User: The target is a transmembrane protein from Pseudomonas, or possibly one domain of it, and the binder is a 73-residue minibinder.
Target sequence: MIKHLRNLGWATAFVLTLILGMTFGRLSVERRESLDFWCVGESAHRVIANTKSAWLITRFRLNLIPVGPSHMRMIARVYDADSGVEIGSLRRNSAFRIERQGARLQISVLRSAKGDGDDSGLDLPGSVGMFIFQSGASLSYWIRPLTATRYLIDDGNDTFILCSRR
Starting design: DDDDDDDDDDEDDERDKEMLKLAMKLEKGQEPPTKLSFFRDDDNRRYAYVQFKDGTRYFYLYDDDGTLKELKR

Predicted complex (target, then binder):
């Protein structure tokens, strides 16, 4: 009689300890994968500039800060799609807040501004769907690690970003 | 004066030209691309994630002359 009750008590304590350990393990993994880093990327986007077909060739830095404003800085050049001749320059900055819900990243854009030397006249939200450069925008992205240092940030539509953690 | 950043880099100009060359090369294919994303691995190998107008997406490894090798997912 007493041996069975003691064995059941130990078995219950063991199971509860395993459940607690697995729970803390999952929390530790989520904290380890927190979005508190910066990354860099490069992209090319087909656009219409000055009534001509063009390529927007970008380099960007994305600084993700969970408990403060996050930032994105983009520098780009605009090239005529037929000749490859440079026809413009673009510089944009965005400050935004992030809120992570698992693999989902909710973004609230606080402000976006043109940098010095931006003569492109491009409306990035309208031209390439980059609403992170629209003040007041609300966005929902999926962020997926492809490797230890590379992330795909994707809205499930035409907008995606590959970013290398530094 | 207060805008003294080190973003004027000749290596960045070469990278931009490489990306443009790849974008224009892919435009000669059957479906022109609408978007490319680029990155480099720790061995400085270059990768491109390419989206076409029909929404299909491909992953490539490419070299300095723009030769593409399609990678499986």
């Amino acid at each position: 009689m007493i041996k069975h009750l003691r064995n059941l008590g130990w078995a219950t304590a063991f199971v509860l300890t395993l459940i607690l350990g697995m729970t803390f393990g999952r929390l530790s993994v989520e904290r380890r994968e927190s979005l508190d880093f910066w990354c860099v990327g490069e992209s090319a986007h087909r656009v219409i500039a000055n009534t001509k077909s063009a390529w927007l060739i970008t380099r960007f830095r994305l600084n993700l800060i969970p408990v403060g404003p996050s930032h994105m800085r983009m520098i780009a050049r605009v090239y005529d799609a037929d000749s490859g001749v440079e026809i413009g320059s673009l510089r944009r900055n965005s400050a935004f807040r992030i809120e992570r819900q698992g693999a989902r990243l909710q973004i609230s854009v606080l402000r976006s501004a043109k940098g010095d030397g931006d003569d492109s006249g491009l409306d990035l939200p309208g031209s390439v769907g980059m609403f992170i450069f629209q003040s007041g925008a609300s966005l929902s992205y999926w962020i997926r690690p492809l490797t230890a240092t590379r992330y795909l940030i994707d809205d499930g539509n035409d907008t995606f970003i590959l970013c290398s953690r530094r | 004066d207060d805008d003294d950043d080190d973003d004027d880099d000749d290596e960045d100009d070469e990278r931009d030209k490489e990306m443009l060359k790849l974008a224009m090369k892919l435009e000669k294919g059957q479906e022109p691309p609408t978007k490319l994303s680029f990155f480099r691995d720790d061995d400085n190998r270059r990768y491109a994630y390419v989206q076409f107008k029909d929404g299909t997406r491909y992953f490539y490894l490419y070299d300095d002359d723009g030769t593409l090798k399609e990678l499986k997912r």
The structures and the effects on binding discussed here all come from computer models and their scores; nothing has been measured. The starting design is the first parent. In the first trial, the change is L20R, on the binder's helix. What does it do?

Model: It is far inferior by the score, so the starting design remains the parent. L20 sits on the face of the helix that meets the target, where it packs against W55, I57, Y79 and G84. With R20, the model gives no reliable picture of the side chain's contacts. A likely reason is that a long, charged side chain suits this mostly nonpolar patch poorly.

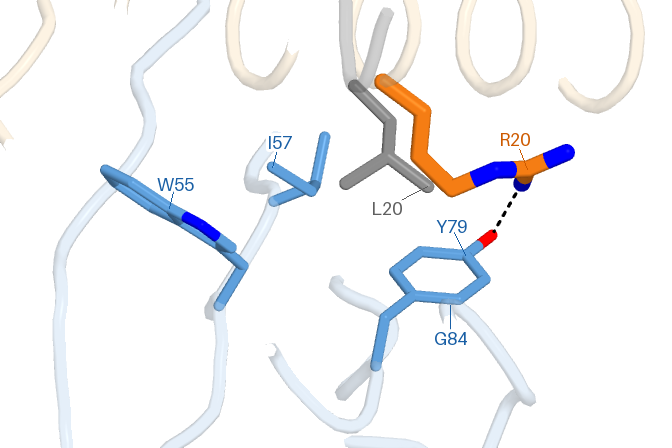
Close-up of L20R, with the old side chain in gray, the new one in orange and the target's W55, I57, Y79 and G84 in blue. These views use one predicted model apiece and draw its polar contacts as dashes; the text goes by what most predictions agree on, which may be fewer bonds.

User: Next is M24I, one helical turn further along. Both side chains are nonpolar. How does it fare?

Model: The change is predicted to be very harmful, and the parent is unchanged. M24 rests against the target's G84. For I24, no dependable placement emerges, so there are no new contacts to compare. Isoleucine is as greasy as methionine, so polarity can't be the problem. The difference in shape may be, since isoleucine is branched and methionine is not, but the contacts alone don't settle it.

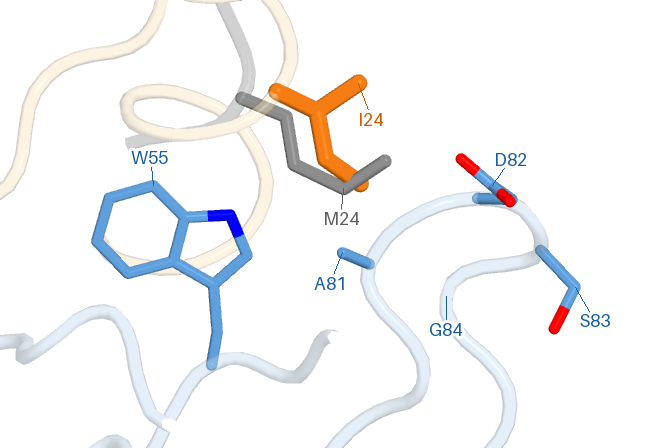
Close-up of M24I, with the target's W55, A81, D82, S83 and G84.

User: Back to position 20, this time with L20F. That keeps the side chain nonpolar but makes it larger and aromatic.

Model: This one is predicted to destabilize the complex, though less severely than L20R did, and it is not carried forward. The leucine touches W55, I57, Y79 and G84, while F20 has no trustworthy modelled position. Being nonpolar is evidently not enough here. Phenylalanine's extra bulk may not fit the space that leucine fills.

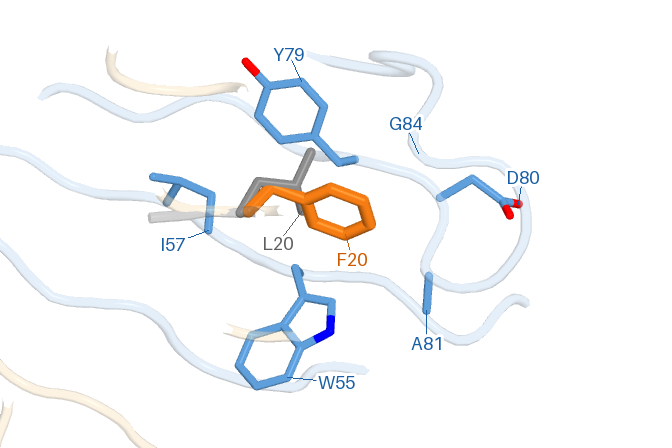
Close-up of L20F, with the target's W55, I57, Y79, D80, A81 and G84.

User: Now a position on the binder's first strand: K35L, which swaps a positive charge for a nonpolar side chain.

Model: Predicted affinity increases by a large margin, and K35L is carried forward into the new parent. K35 already lies against the target's H45 and F160. L35 keeps both neighbors and adds T159. Nearby, the side chain of Q51 now hydrogen-bonds to the backbone of D158. Leucine probably suits the aromatic face of F160 better than a charged lysine, which would also lose contact with water on binding.

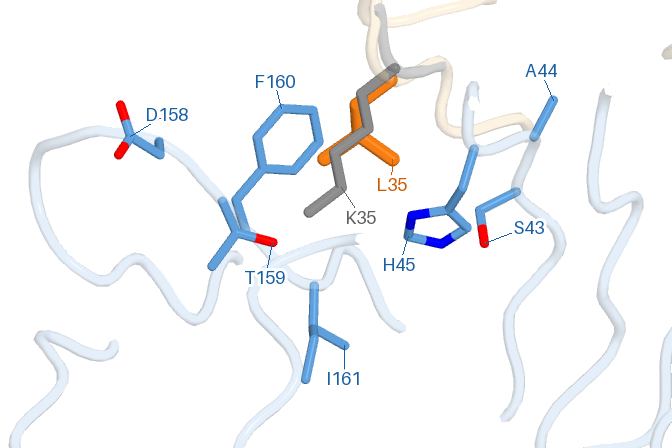
Close-up of K35L, with the target's S43, A44, H45, D158, T159, F160 and I161.

User: With L35 in place, the next trial returns to the helix with M24R. The target has acidic D80 and D82 near there. Could arginine use them?

Model: The modelled interaction gets much weaker, so the parent stays as it is. R24 comes only loosely near D80, A81, D82, S83 and G84, and no salt bridge forms with either aspartate. The firm contact between M24 and G84 is gone, L20 also loses G84, and F38 loses S43. D16 does gain a hydrogen bond and packing with Y79, but that doesn't make up the difference. Having opposite charges in the neighborhood is apparently not enough when the side chain doesn't settle against them.

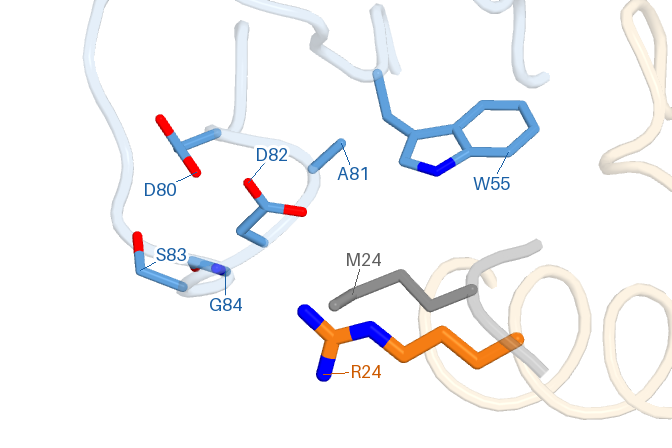
Close-up of M24R, with the target's W55, D80, A81, D82, S83 and G84.

User: What about F52L, on the second strand? Does F52 even touch the target?

Model: It has no steady contact with the target, and neither does L52, yet the change is predicted to destabilize the complex strongly. It is dropped. The losses appear elsewhere: T34 no longer makes its backbone pairing with R46, and R57 loses its salt bridge with D154. M19 picks up S43. F52 may matter by supporting the binder's own fold, which the smaller leucine would do less well. That is an inference, because contacts with the target can't show it directly.

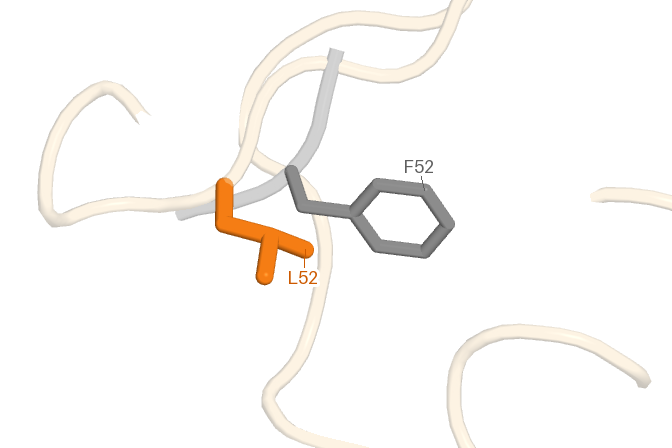
Close-up of F52L; no target residue is close enough to be drawn.

User: Then S37A, back on the first strand. It removes one small hydroxyl group. Does that matter?

Model: It is predicted to be helpful, by a plain margin, and S37A joins K35L in the parent. The contacts look the same before and after: residue 37 packs on the target's F160 and L162 either way. What changes is the chemistry of the surface. Both target side chains are nonpolar, so alanine's methyl group probably suits them better than serine's hydroxyl, which has no listed hydrogen bond to the target.

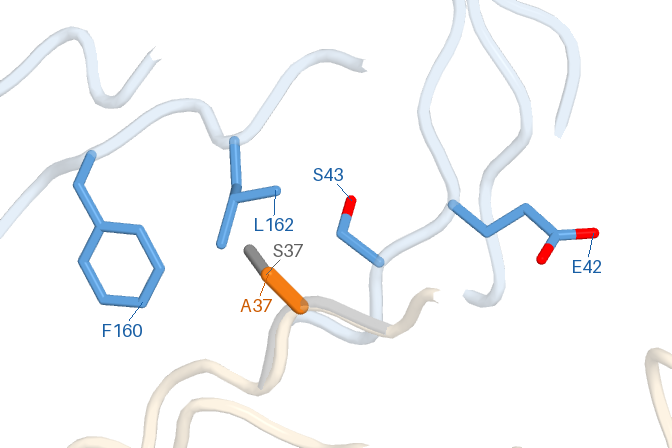
Close-up of S37A, with the target's E42, S43, F160 and L162.

User: The parent now has L35 and A37. The next change is D41N, near the end of that strand: almost the same shape, but no negative charge.

Model: It is far inferior by the score and goes no further. D41 makes only a loose approach to the target's R150, and N41 has no well-defined place in the model. Losing the negative charge would weaken any attraction to the positively charged arginine. Still, so slight a contact hardly accounts for so large a predicted drop, and the rest remains unexplained.

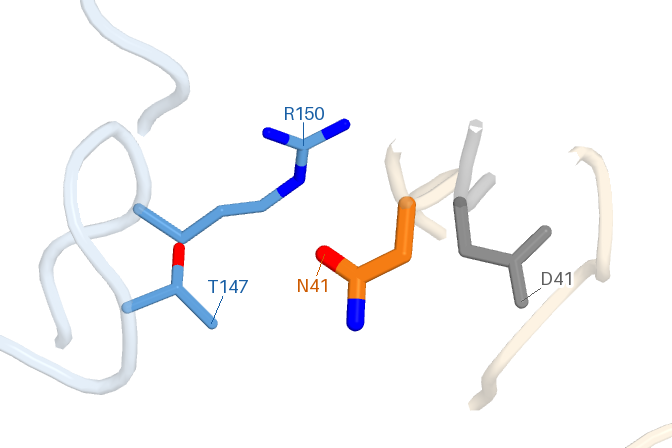
Close-up of D41N, with the target's T147 and R150.

User: On the helix, A23 is small and faces a tryptophan. Would a larger nonpolar side chain, A23I, cover more of it?

Model: The change is predicted to be very harmful, and A23 stays. Both alanine and isoleucine pack on W55, so the larger side chain brings no new partner. Around it, M24 loses its contact with G84, while E27 gains a salt bridge with R46 and a hydrogen bond to W55. Those polar gains don't rescue the prediction. The added bulk may push the neighboring part of the helix out of its place.

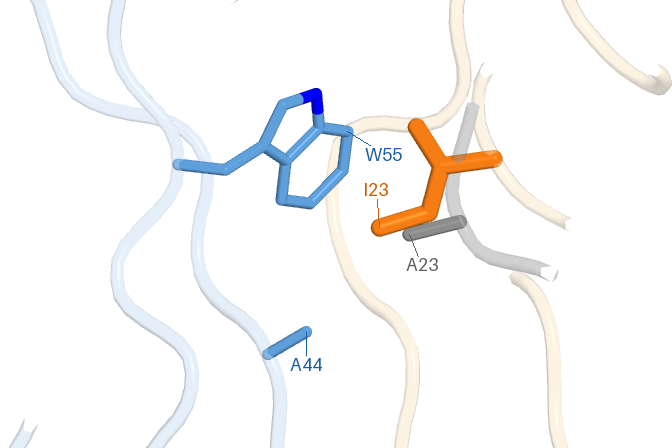
Close-up of A23I, with the target's A44 and W55.

User: M19 is near the target's acidic E42. Does M19R benefit from that charge?

Model: It does form a salt bridge with E42, and it still packs on I57, but the complex is predicted to be strongly destabilized. The parent is kept. M19 originally packs on both E42 and I57. With R19 present, R15 stops packing on E42 and comes close to R59, a like charge. Further away, Y49 loses F160 and Q51 loses its hydrogen bond to the backbone of D158. A second arginine beside R15 probably crowds a site where the target already has a positive charge of its own.

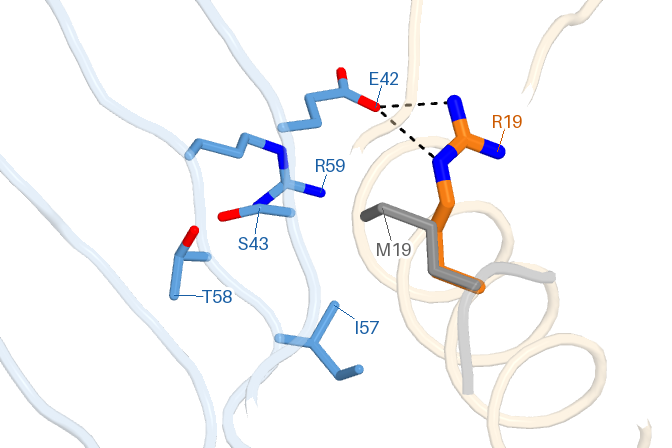
Close-up of M19R, with the target's E42, S43, I57, T58 and R59.

User: The next trial moves to the acidic tail at the start of the binder, with D3P.

Model: This change is predicted to be harmless: the score is about the same, so the parent is not replaced. Neither D3 nor P3 has a steady contact with the target. That fits the small effect, since a loose residue away from the interface has little to gain or lose there.

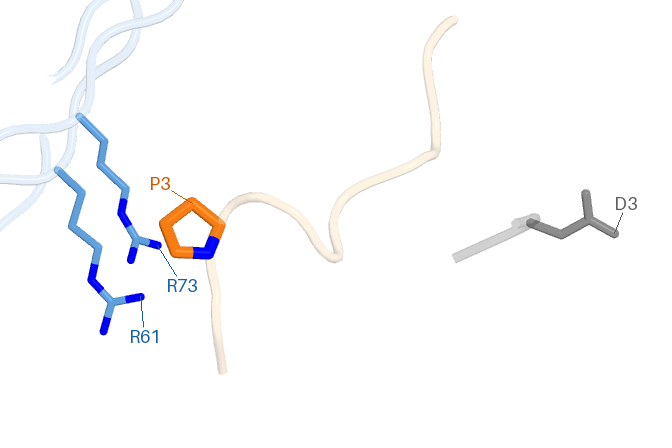
Close-up of D3P, the old binder laid onto the new pose, with the target's R61 and R73.

User: D13 is on the helix and carries a negative charge. D13E keeps the charge and lengthens the side chain. Is that a safe swap?

Model: Not according to the prediction: affinity decreases by a large margin, and D13 is retained. The aspartate forms a salt bridge with the target's R77. The longer glutamate loses it and ends up near E86, where two negative charges would repel. P32 also loses its packing on R46. E27 gains a salt bridge with R46 plus packing and a hydrogen bond with W55, but the overall prediction is still much poorer. Here the reach of the acid seems to matter as well as its charge.

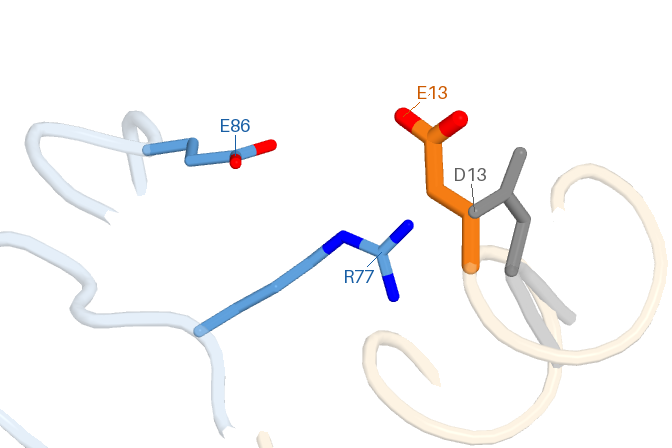
Close-up of D13E, with the target's R77 and E86.

User: Y49 lies on the second strand. What happens when its aromatic ring is replaced in Y49L?

Model: The modelled interaction gets far weaker, and the parent is unchanged. Y49 packs across L152, F160 and L162, whereas L49 keeps only F160. The binder also shifts on the target. M24 then loses G84, P32 loses R46 and P33 loses W55, while D13 and D16 come near the like-charged E86 and E42. M19 gains S43. Leucine is nonpolar too, so the likely shortfall is size: it covers less of this patch than the broad tyrosine ring.

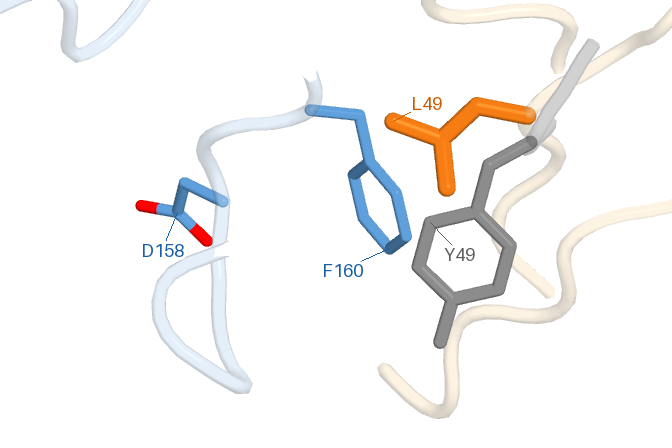
Close-up of Y49L, the old binder laid onto the new pose, with the target's D158 and F160.

User: L36, on the first strand, is next, with L36T.

Model: It is far inferior by the score and is not kept. L36 packs on A44 and W55, and its backbone pairs with that of A44. T36 is left with only a loose approach to A44 and H45, and the backbone pairing is lost. R15, P32 and P33 also give up their packing on E42, R46 and W55 respectively. E27 gains contacts with R46 and W55, without restoring the score. Threonine is smaller and more polar than leucine, so it probably makes a poorer partner for W55 and A44.

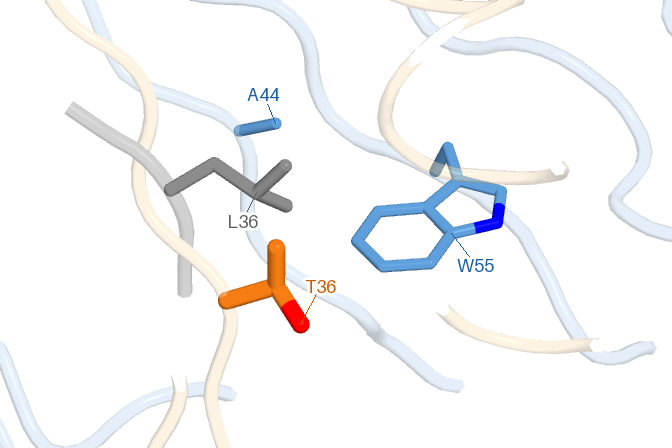
Close-up of L36T, with the target's A44 and W55.

User: R15 sits on the helix beside the target's E42. Could an aromatic residue, as in R15Y, do its job?

Model: The change is predicted to be very harmful, so R15 remains. The arginine both packs on E42 and forms a salt bridge with it. Y15 has no position the model can commit to. Tyrosine carries no positive charge to answer the glutamate, which is the simplest explanation for the loss.

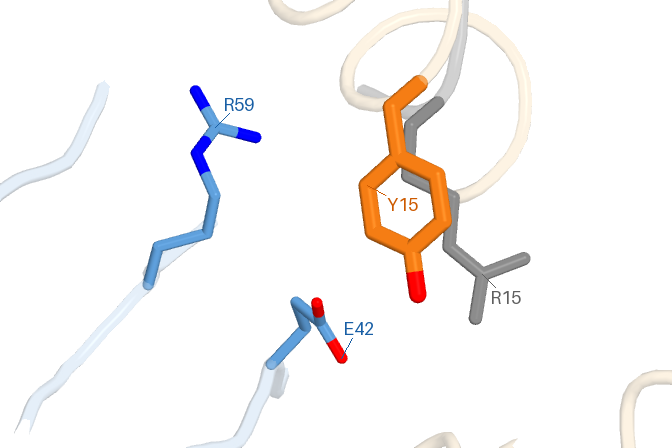
Close-up of R15Y, with the target's E42 and R59.

User: Q51 is close to D158, another acidic residue on the target. Does Q51R improve on it with a salt bridge?

Model: The salt bridge with D158 does appear, yet the complex is predicted to be greatly destabilized, and the parent stands. Q51 packs on D158 and F160 and hydrogen-bonds to the backbone of D158. R51 keeps the packing on D158 but loses F160, and the whole binder shifts. T34 loses its backbone pairing with R46, R15 stops packing on E42, and P32 leaves R46. M19 gains S43 and A44, and E27 gains a salt bridge with R46. The larger, charged arginine probably can't occupy glutamine's place without disturbing what surrounds it.

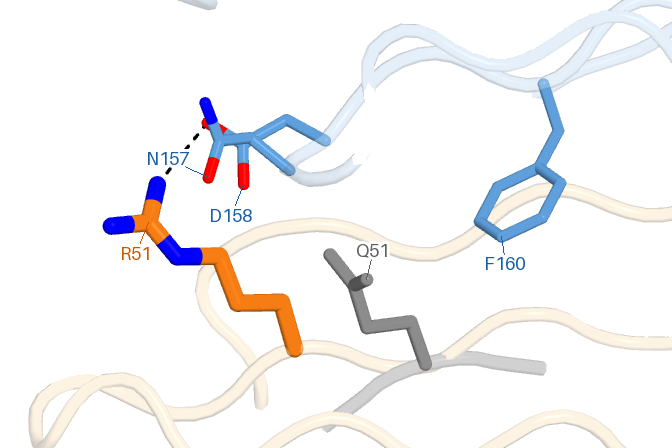
Close-up of Q51R, with the target's N157, D158 and F160.

User: Position 36 again, but with a nonpolar replacement of the same size: L36I.

Model: Predicted affinity is essentially unchanged, so leucine stays in the parent. I36 keeps the backbone pairing with A44 and the packing against it, but no longer packs on W55. Compared with L36T, this suggests that a nonpolar side chain of about this size is what the position needs, and that its contact with W55 is not decisive alone.

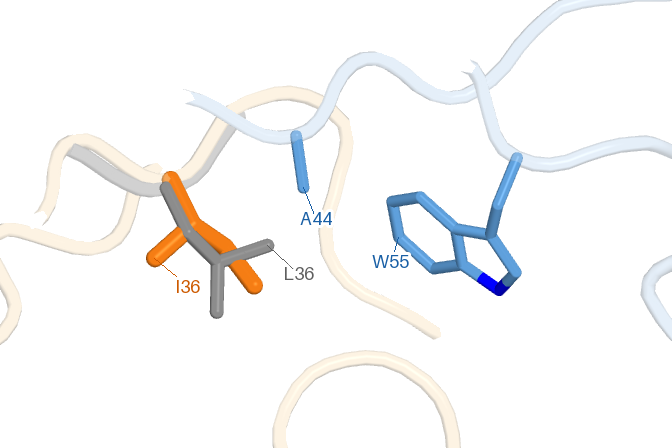
Close-up of L36I, with the target's A44 and W55.

User: And M19Y? It avoids the extra positive charge of M19R and could still reach E42.

Model: It is predicted to be harmful, though less so than M19R. The parent is kept. Y19 makes more local contacts than methionine does: a hydrogen bond to E42 and packing on E42, S43, A44 and I57. D9 and E27 gain salt bridges with R77 and R46, and D16 packs on Y79. Against that, M24 loses G84, L35 loses F160, and F38 loses its backbone pairing with E42. The bulky ring may gain its own contacts at the expense of its neighbors'.

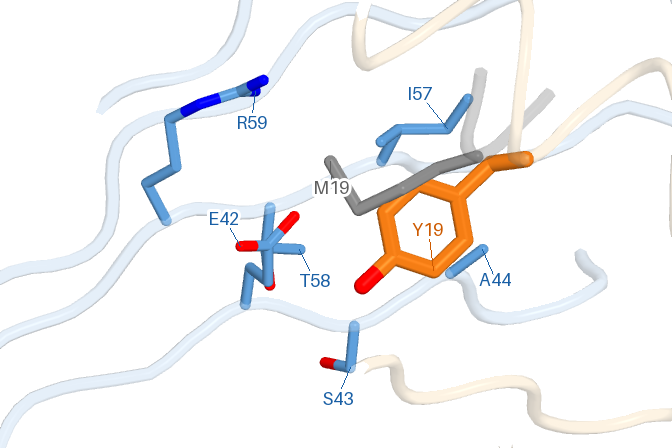
Close-up of M19Y, with the target's E42, S43, A44, I57, T58 and R59.

User: D13 comes up once more, with D13L. This removes the negative charge that faces R77.

Model: The score stays about level, so D13 is retained. The salt bridge with R77 disappears, but L13 packs on that same arginine. D16 gains packing on Y79, and L20 loses I57. Set beside D13E, this suggests that losing the salt bridge is tolerable, while bringing a negative charge close to E86 may be what hurts.

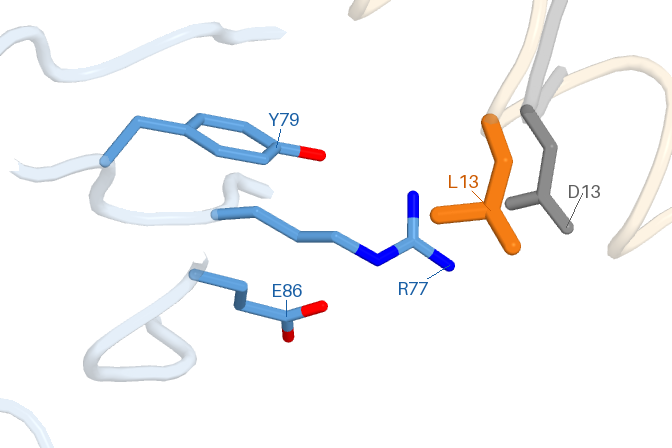
Close-up of D13L, with the target's R77, Y79 and E86.

User: Which design stands as the best after that trial?

Model: The parent carrying K35L/S37A. It is far superior to the starting design by the score, and its interface is modelled with confidence.
Best design: DDDDDDDDDDEDDERDKEMLKLAMKLEKGQEPPTLLAFFRDDDNRRYAYVQFKDGTRYFYLYDDDGTLKELKR

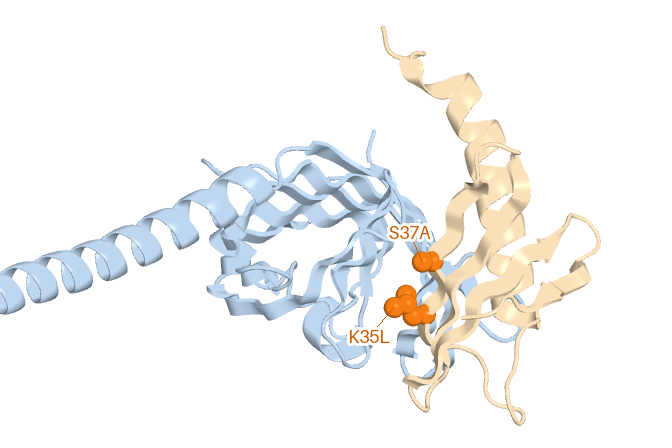
The whole final complex, with the target in pale blue, the binder in pale orange and the changed side chains, L35 and A37, as orange spheres.

User: What does this target want from a binder?

Model: The predictions favor a nonpolar first strand. Leucine at 35 and alanine at 37 suit the patch around F160 and L162, and each helps when added alone to its parent. Position 36 needs a nonpolar side chain: leucine and isoleucine score alike, while threonine does poorly. Beside this strand, Y49 gives broad aromatic cover that leucine doesn't match, and Q51 combines a hydrogen bond to D158 with packing on F160.

On the helix, the predictions favor L20, A23 and M24 as they are, fitted around W55, I57, Y79 and G84. Charge fails at 20 and 24, but so do the nonpolar replacements tried at 20, 23 and 24, so fit appears to count as much as greasiness. M19 is likewise preferred to arginine or tyrosine.

Charges work best in particular places. R15 answers E42, and D12 and D16 face R59, though those two aspartates are untested. D13 can become leucine at little predicted cost, but not glutamate. D41 is also best left alone, for reasons the contacts only partly explain.

What to avoid is judging a change by one new contact. M19R and Q51R each gain a salt bridge and still score far worse, and E27's recovered bond with R46 accompanies several poor variants. F52 adds a further caution: a residue that doesn't touch the target can still matter, perhaps by holding the binder in shape. The loose tail at D3, by contrast, seems free to vary, at least to proline.